The starting design is a nanobody directed at a BrnT family toxin from Acetobacteraceae.

Target sequence: MDIEWDEAKRRSNIAKHGLDFIDADLIFLGEHKIAQARTVSCEERWLATGMIHGLRAAVIFTMRGQTVRIISLRRSRHGE

Starting nanobody: QVQLQESGGGLVQAGGSLRLSCAASGRSLSDLTVAWFRQTPGKEREFVAAIRAGDDLTLYADSVKGRLTISRGNAKNTVSLQMNVLKPDDTAVYYCAARVATDNSIKTYWGQGTQVTVSS

In silico complex, binder last:
């Protein structure tokens, strides 16, 4: 499963959350749980939770064909 | 482009061991994240293990923790999967995958697969 992102969003995500989109690969390659997130502008969003460097993290993404497009990457919230 | 060749599959009795190997041609694996997946007929490919580029952080599916070990053979441009205490449920085609990061993406290159069959 290929992954893509907007480079400017990758940089801003690092500045805001301290997490790099490249590391979201650890979530998708490992065991993770996927839940449907809120649809935005007729585009379904999904949330995957897993571990990055010992931290529970959540990646928010949409599907572009069979490619994952990363929207944001943050630490997991309670109940995720 | 990277081309991958798996080897080391075969038939083994339950409780036995196998060592799978993934070799790259045309490119070193030492700077790439490499993963193993497995697939049984009628099911989607299942994640097994990964070793990350740079720091060699390893990840394992819960179903294989403590039994399988992924390692990197940098001198031989290979990644290996040591499989111990094999169970019939481990029977599958095992695929090696190399993950290549670009400026704004990660692309996956797959090998052809090697069959592992575990008999009781």
């Amino acid at each position: 499963m290929d992954i893509e992102w907007d480079e400017a969003k990758r940089r801003s995500n690092i500045a805001k959350h301290g997490l790099d989109f490249i590391d979201a690969d650890l979530i998708f390659l490992g065991e993770h749980k996927i839940a449907q997130a809120r649809t935005v502008s007729c585009e379904e969003r999904w949330l995957a939770t897993g571990m990055i460097h010992g931290l529970r993290a959540a990646v928010i993404f949409t599907m572009r064909g069979q490619t994952v497009r990363i929207i944001s990457l943050r630490r997991s919230r309670h109940g995720e | 482009q990277v081309q991958l060749q798996e080897s080391g599959g075969g038939l083994v009795q339950a409780g036995g061991s196998l060592r799978l190997s993934c070799a790259a041609s045309g490119r070193s694996l030492s700077d790439l994240t490499v993963a193993w997946f497995r697939q049984t007929p009628g099911k989607e490919r299942e994640f097994v293990a990964a070793i990350r580029a740079g720091d060699d952080l390893t990840l394992y599916a819960d179903s294989v923790k403590g039994r399988l070990t992924i390692s990197r053979g940098n001198a031989k441009n290979t990644v290996s999967l040591q499989m111990n205490v094999l169970k019939p449920d481990d029977t599958a085609v095992y695929y090696c995958a190399a993950r290549v990061a670009t400026d704004n993406s990660i692309k996956t290159y797959w090998g052809q697969g090697t069959q592992v069959t575990v008999s009781s």

All structures and binding effects described here are computed, and none has been measured. Residues are numbered sequentially along each chain, not by an antibody scheme. Mutations are always in the binder, and target residues are identified as such.

The binder's CDR3 lies along the target's first few residues, making backbone hydrogen bonds, with Ile106 nestled against target Ile3, Trp5 and Asp25. Binder Arg52 and Arg99 form salt bridges with target Asp23 and Asp25, respectively, while framework Phe37 and Phe47 cover target Leu29. This design is the first baseline, the best so far, on which each trial is built and against which it is judged.

How does Arg99Phe + Ser105His + Ile106Arg + Thr108Glu alter the interaction with the target? It is predicted to diminish it. Binder position 99 loses its salt bridge to target Asp25 and its hydrogen bond to the backbone of target Met1, although the new Arg106 picks up both. His105 rests on target Glu4 as serine did, and Glu108 bonds to target Met1 instead of Asp2. Adding an acid beside this acidic stretch may be costly, but no single mutation can be blamed.

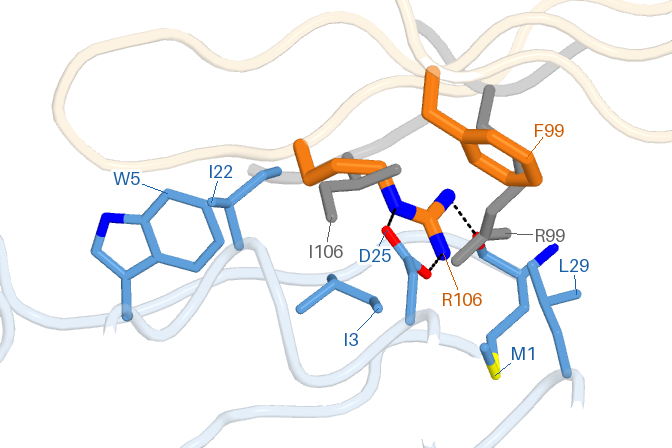
Ile106Arg and Arg99Phe near target Met1, Ile3, Trp5 and Asp25, with old side chains gray, new ones orange and target residues blue. These views use one predicted model apiece and draw its polar contacts as dashes; a bond that most other predictions lack is treated as absent in the text.

Would ordering Arg52Lys + Ser105Gly give you a better binder? Yes, the prediction is a better binder. Lys52 keeps the salt bridge to target Asp23 and the packing on Leu26, but drops the hydrogen bond to target His53. Gly105 gives up packing on target Glu4, and binder Thr108 gains a bond to the backbone of target Met1. Perhaps glycine lets CDR3 settle more comfortably. Both mutations enter the baseline.

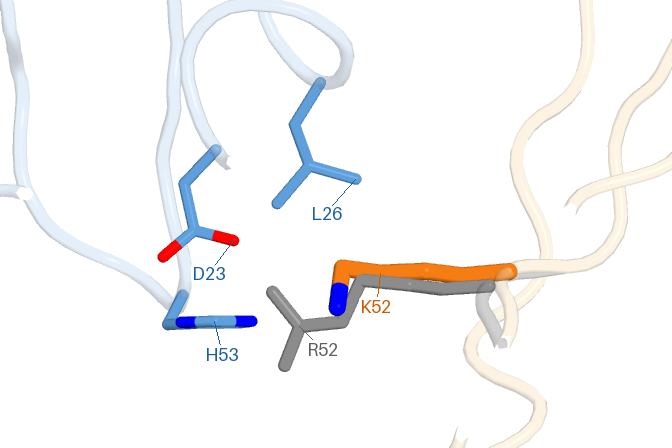
Arg52Lys with target Asp23, Leu26 and His53.

Is Ala101Ser + Asp103Thr worth synthesizing if your goal is tighter binding? Probably not, as predicted binding looks unchanged. Before and after, binder position 101 only grazes target Ile22, and position 103 only grazes target Trp5 and Glu7. The baseline stays.

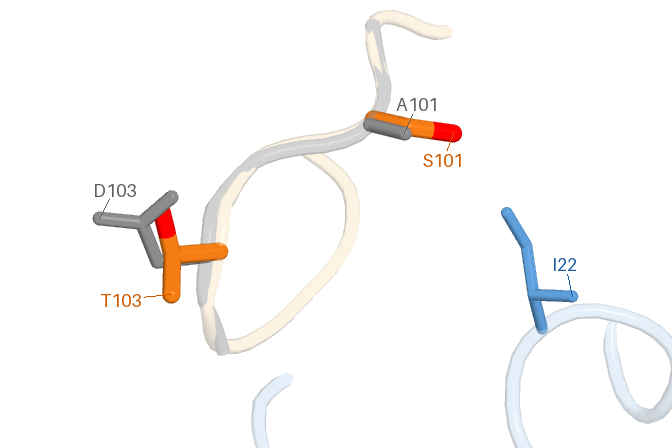
Asp103Thr and Ala101Ser with target Ile22.

Does Ile106Thr + Lys107Asp undermine what the baseline already does well? Yes, it is predicted to undermine it severely, and no reliable binding pose emerges. Threonine is smaller and more polar than the isoleucine that sat against target Ile3 and Trp5, and Asp107 would bring a negative charge near target Asp2. Either could explain the loss.

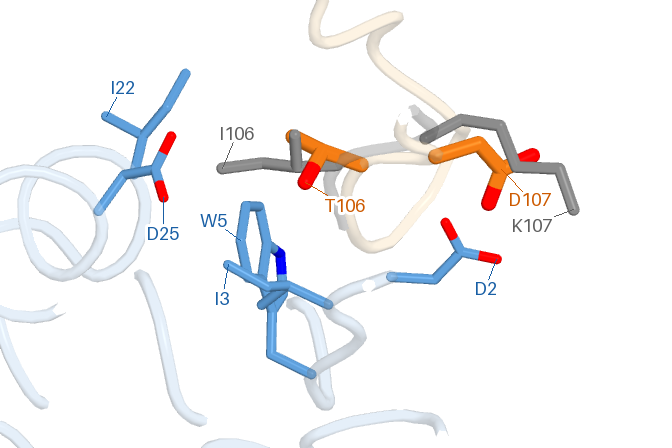
Ile106Thr and Lys107Asp with target Asp2, Ile3, Trp5, Ile22 and Asp25.

Does Asp55Asn + Leu57Ile compromise recognition of the target? No, modelled recognition is essentially unaffected. Binder position 55 remains at the fringe of target His53, while Ile57 leaves target Leu26 and merely brushes His53. The old leucine contact seems dispensable, but neither mutation is kept.

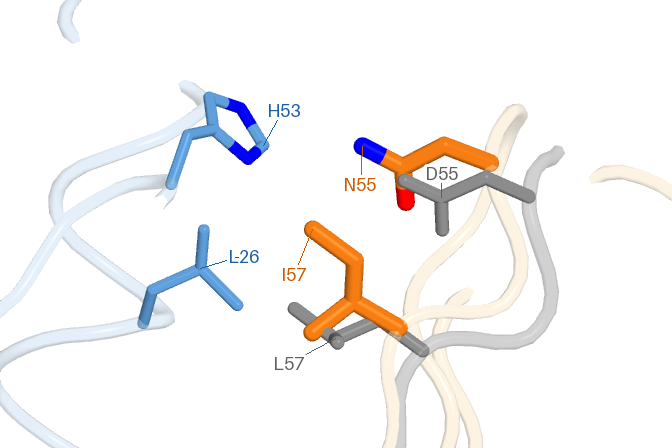
Leu57Ile and Asp55Asn with target Leu26 and His53.

Could Leu57Val + Leu59Glu + Ile106Pro + Thr108Lys weaken the interaction? Yes, it is expected to weaken it greatly, leaving no dependable pose. Both leucines had rested on target Leu26, and Thr108 had bonded to target Met1 and Asp2. Proline also lacks the backbone NH that binder position 106 may need to pair with target Ile3. Several supports are disturbed together, so the cause is unresolved.

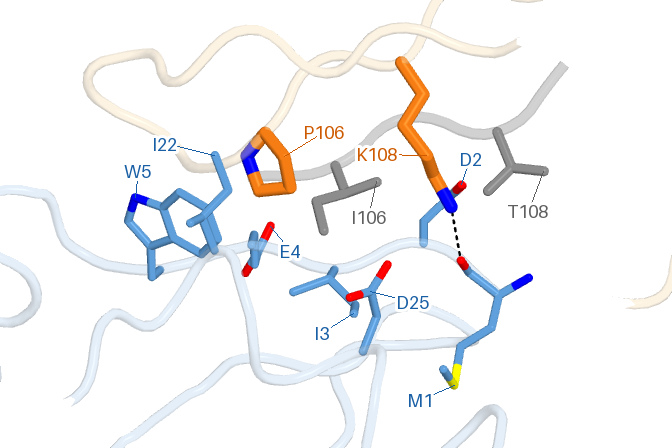
Ile106Pro and Thr108Lys with target Met1 through Trp5, Ile22 and Asp25.

What does Arg99Asn + Thr102Ser + Asp103Thr + Asn104Thr do to the interaction? The model says it enhances it. Asn99 replaces the salt bridge to target Asp25 with a hydrogen bond, and binder Lys52 now reaches that aspartate and the backbone of target Ile22. Ser102 only skims target Trp5, but Thr103 gains a backbone hydrogen bond to it and Thr104 preserves another. Binder Ala101 also settles onto target Ile22. Asp103Thr brought no gain in its earlier pairing, so the benefit probably depends on the other mutations. All four join the baseline.

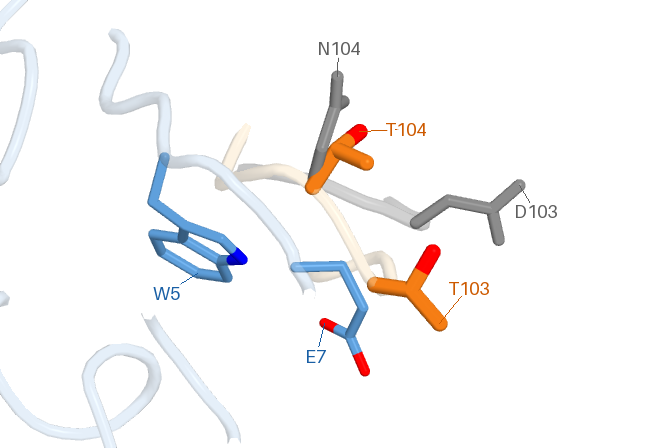
Asn104Thr and Asp103Thr with target Trp5 and Glu7.

Would you get a better binder by ordering Lys52Gln + Thr103Met + Thr104Ile + Thr108Arg? No, the prediction is a much worse one. Neutral Gln52 bonds to target His53 but forfeits the salt bridges to target Asp23 and Asp25 and the bond to Ile22. Met103 and Ile104 keep their backbone bonds to target Trp5, while Arg108 trades target Met1 for a salt bridge to Asp25. Leaving CDR2 without a positive charge at this acidic helix is a plausible cause.

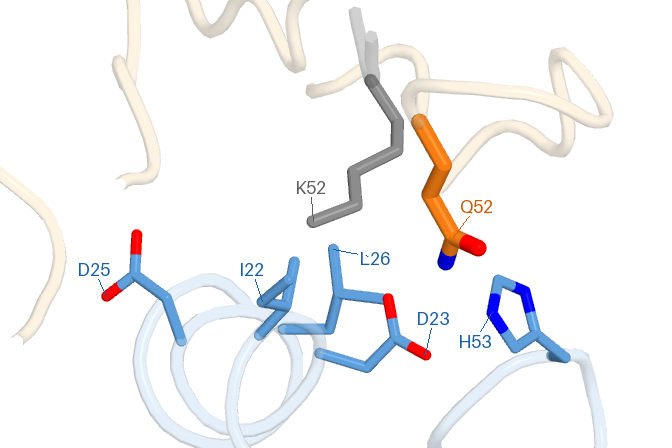
Lys52Gln with target Ile22, Asp23, Asp25, Leu26 and His53.

If you want tighter binding, is Asp55Asn + Leu57Glu worth making? Yes, it is likely worth it, since predicted binding improves. Asn55 holds the hydrogen bond to target His53 that aspartate makes in the current baseline, and Glu57 exchanges packing on target Leu26 for another bond to His53. A carboxylate is a natural partner for histidine. Asp55Asn gave no gain alongside Leu57Ile, which points toward the glutamate, though that trial used an older baseline. Both mutations carry forward.

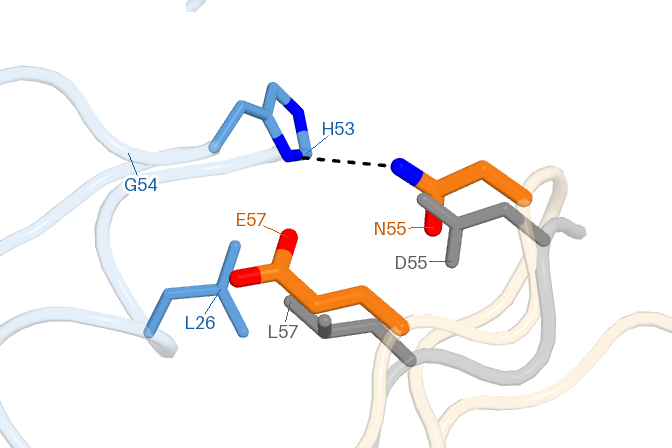
Leu57Glu and Asp55Asn with target Leu26, His53 and Gly54.

Does Ser28Thr + Ala53Arg undermine the baseline's strengths? Yes, predicted binding falls. Binder position 28 stays clear of the target. Arg53 makes a new salt bridge to target Asp23, but neighboring Lys52 loses its links to target Ile22 and Asp25. The adjacent positive side chains appear to compete for one patch.

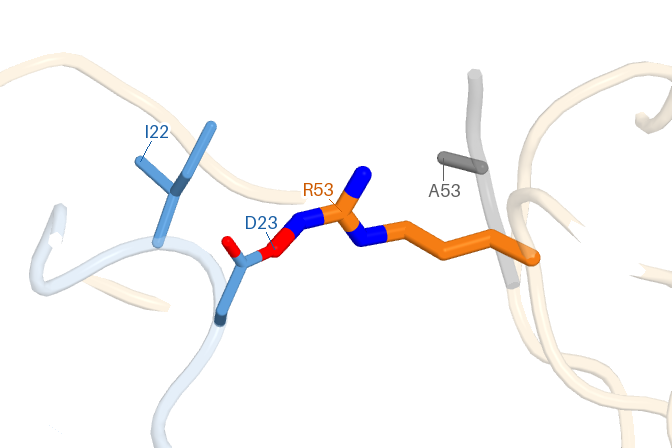
Ala53Arg with target Ile22 and Asp23.

Is recognition compromised by Thr104Pro + Gly105Asn? Yes, modelled recognition is badly compromised. Pro104 keeps a backbone bond to target Trp5 and leans on it, and Asn105 makes as little contact as glycine did. However, binder Thr103 loses its bond to target Trp5, and binder Asn55 its bond to target His53. A stiffer loop may fit less well, though the contacts hardly explain so large a drop.

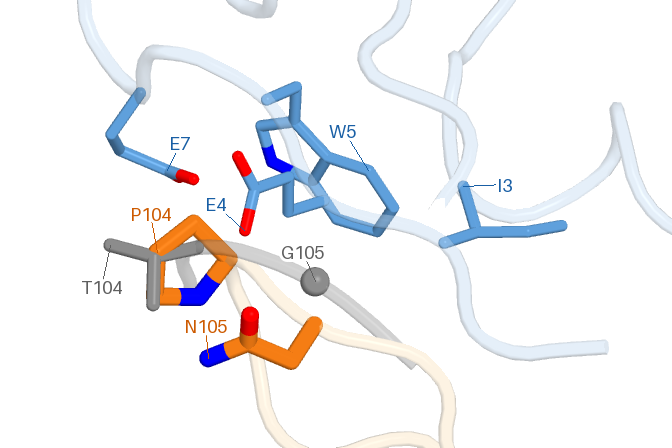
Thr104Pro and Gly105Asn with target Ile3, Glu4, Trp5 and Glu7.

Could Asn55Trp + Leu59Phe + Thr104Val + Gly105Glu loosen the interaction? Yes, it is predicted to do so drastically, and the model cannot place the binder with confidence. Bulky rings replace the side chains that met target His53 and Leu26, and Glu105 would lie near target Glu4. Crowding and charge repulsion are both possible reasons.

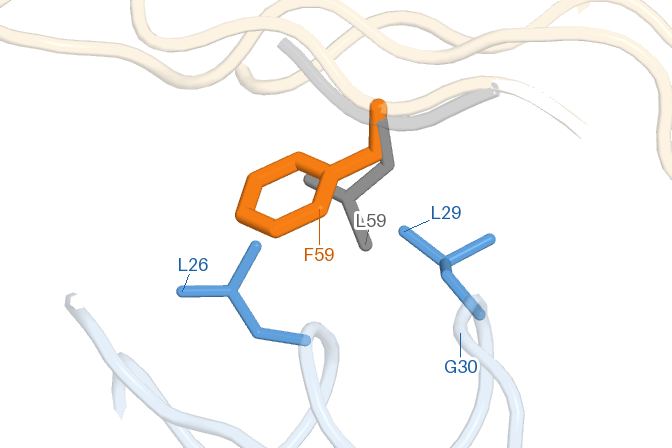
Leu59Phe with target Leu26, Leu29 and Gly30, the variant laid onto the baseline's pose.

How does Ala101Thr + Ser102Arg change the interaction? It diminishes the computed interaction. Thr101 still sits on target Ile22, and Arg102 is as peripheral to target Trp5 as serine was. The contacts offer no explanation.

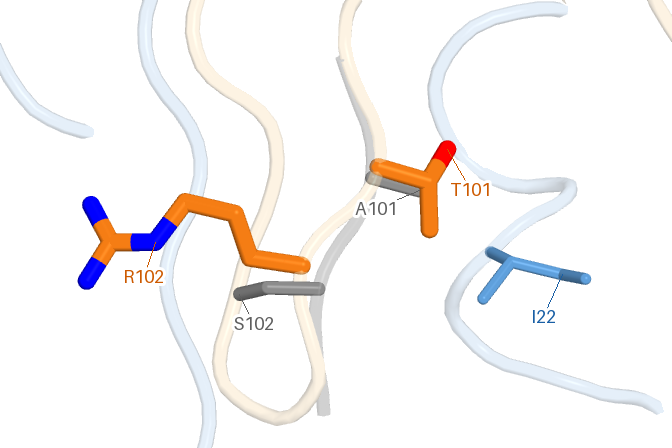
Ala101Thr and Ser102Arg with target Ile22.

Would ordering Asn55Leu + Thr104Met + Gly105Leu + Lys107Phe improve on what you have? No, it is predicted to bind far worse, and in a different pose. Binder positions 55 and 107 lose their polar links to target His53 and Asp2. Met104 leaves target Trp5 for Asp20 and Asp23, and Leu105 lands on target Asp23 and Ile52. These hydrophobic replacements seem unable to hold CDR3 in its original register.

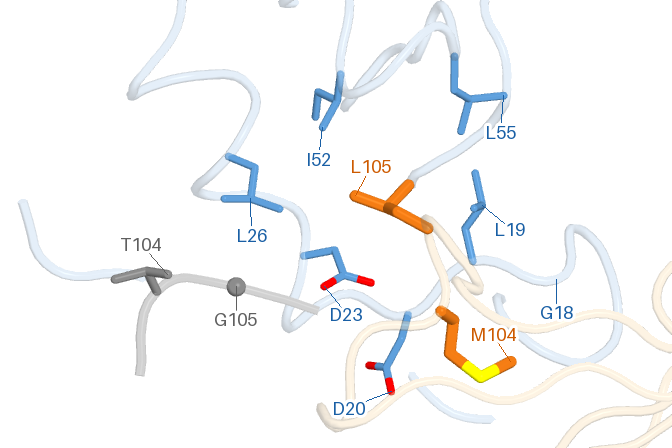
Thr104Met and Gly105Leu with target Asp20, Asp23 and Ile52, the baseline binder laid onto the variant's pose.

Is Ala50His + Gly105Ser worth synthesizing for tighter binding? No, predicted binding is much worse. Where alanine scarcely reached target Leu29, His50 bonds to its backbone and presses on target Leu26. Ser105 restores packing on target Glu4. Yet binder Lys52 loses its links to target Ile22 and Asp25, suggesting that the new contacts shift the binder away from more valuable ones.

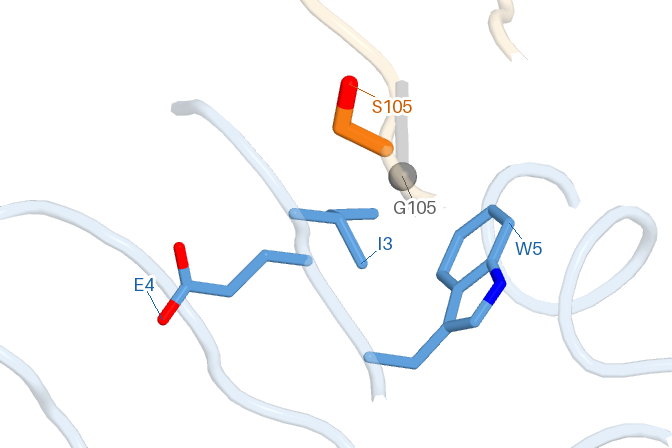
Gly105Ser with target Ile3, Glu4 and Trp5.

Does Ala50Ile + Gly105Ile undercut the baseline? No, it keeps pace in the prediction. Ile50 packs against target Leu26 and Leu29, Ile105 makes only slight contact, and binder Asn55 loses its bond to target His53. Gains and losses may cancel, and glycine is apparently not essential at binder position 105. The baseline stays.

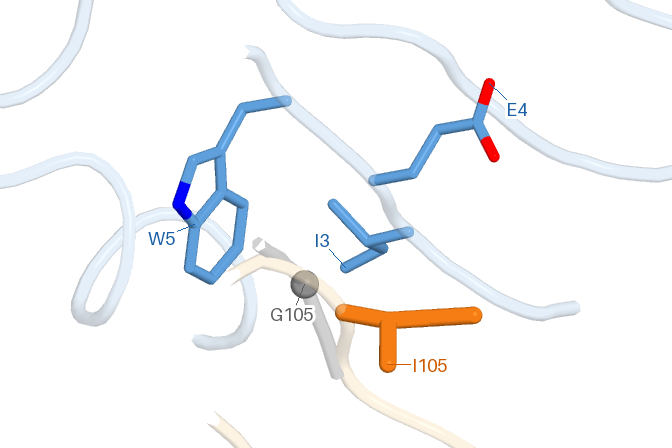
Gly105Ile with target Ile3, Glu4 and Trp5.

Does Lys52Ala + Ala53Arg compromise recognition? No, modelled recognition improves. Ala52 still touches target Leu26, and Arg53 takes over lysine's hydrogen bond to the backbone of target Ile22 and its salt bridge to target Asp25. The bridge to target Asp23 disappears. Arg53 fared poorly beside Lys52, so removing the lysine probably gives it room to reach these partners. The pair becomes part of the baseline.

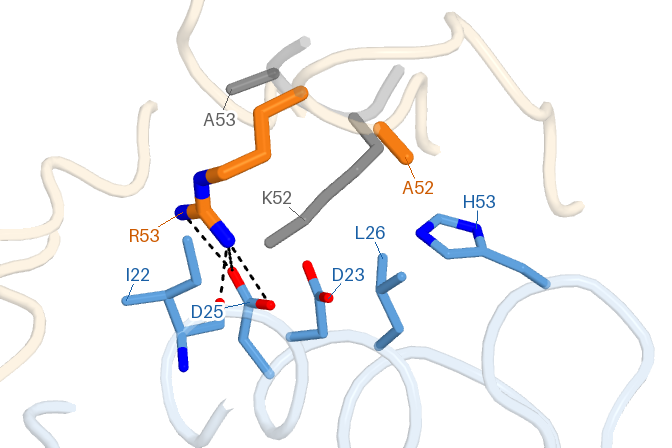
Lys52Ala and Ala53Arg with target Ile22, Asp23, Asp25, Leu26 and His53.

Could Thr33Val + Thr104Arg + Gly105Pro + Ile106Leu weaken the interaction? Yes, a large loss is predicted, with no trustworthy pose. Binder Thr33 had made only marginal contact, but the other mutations rewrite the segment paired with target Ile3 and Trp5. Proline may distort that backbone, or leucine may fit less snugly than isoleucine.

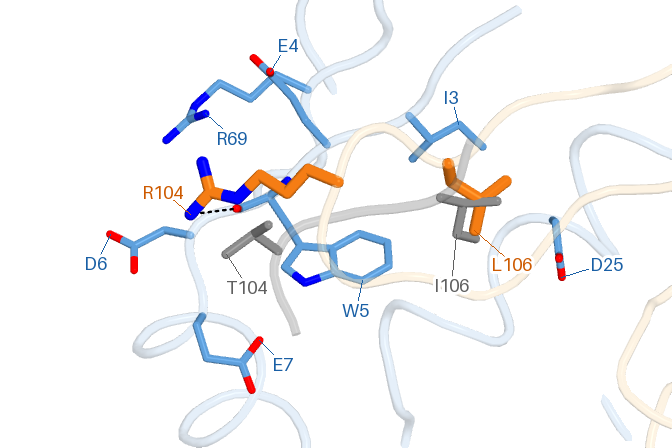
Ile106Leu and Thr104Arg with target Ile3 through Glu7, Asp25 and Arg69.

The best design overall is the baseline left by Lys52Ala + Ala53Arg. It is predicted to bind far better than the start, with a confidently modelled interface, and differs from it by Arg52Ala + Ala53Arg + Asp55Asn + Leu57Glu + Arg99Asn + Thr102Ser + Asp103Thr + Asn104Thr + Ser105Gly.

Final nanobody: QVQLQESGGGLVQAGGSLRLSCAASGRSLSDLTVAWFRQTPGKEREFVAAIARGNDETLYADSVKGRLTISRGNAKNTVSLQMNVLKPDDTAVYYCAANVASTTGIKTYWGQGTQVTVSS

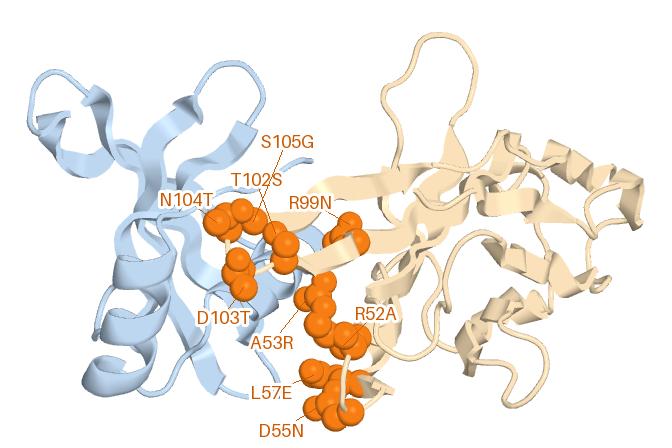
The whole final complex, with the target pale blue, the binder pale orange and side chains that differ from the start as orange spheres.

For this target, the predictions favor a CDR3 that hydrogen-bonds along target Met1 to Trp5, with threonines at binder positions 103, 104 and 108 and hydrophobic Ile106 against target Ile3, Trp5 and Ile22. Every variant replacing that isoleucine fared worse, although always with other mutations. They also favor one positive CDR2 side chain reaching target Asp25 and the backbone of Ile22, best supplied by Arg53 beside a small Ala52, with binder Asn99 also bonding to that aspartate. Target His53 suits polar partners such as binder Asn55 and Glu57, while target Leu29 stays covered by the framework phenylalanines.

The patterns to avoid, as far as these combined mutations can show, are positive charges at both binder positions 52 and 53 or at neither, prolines at 104 to 106, and new acids facing the target's acidic N-terminal stretch. Extra contacts are of little predicted value when they displace the ones that hold the binder in position.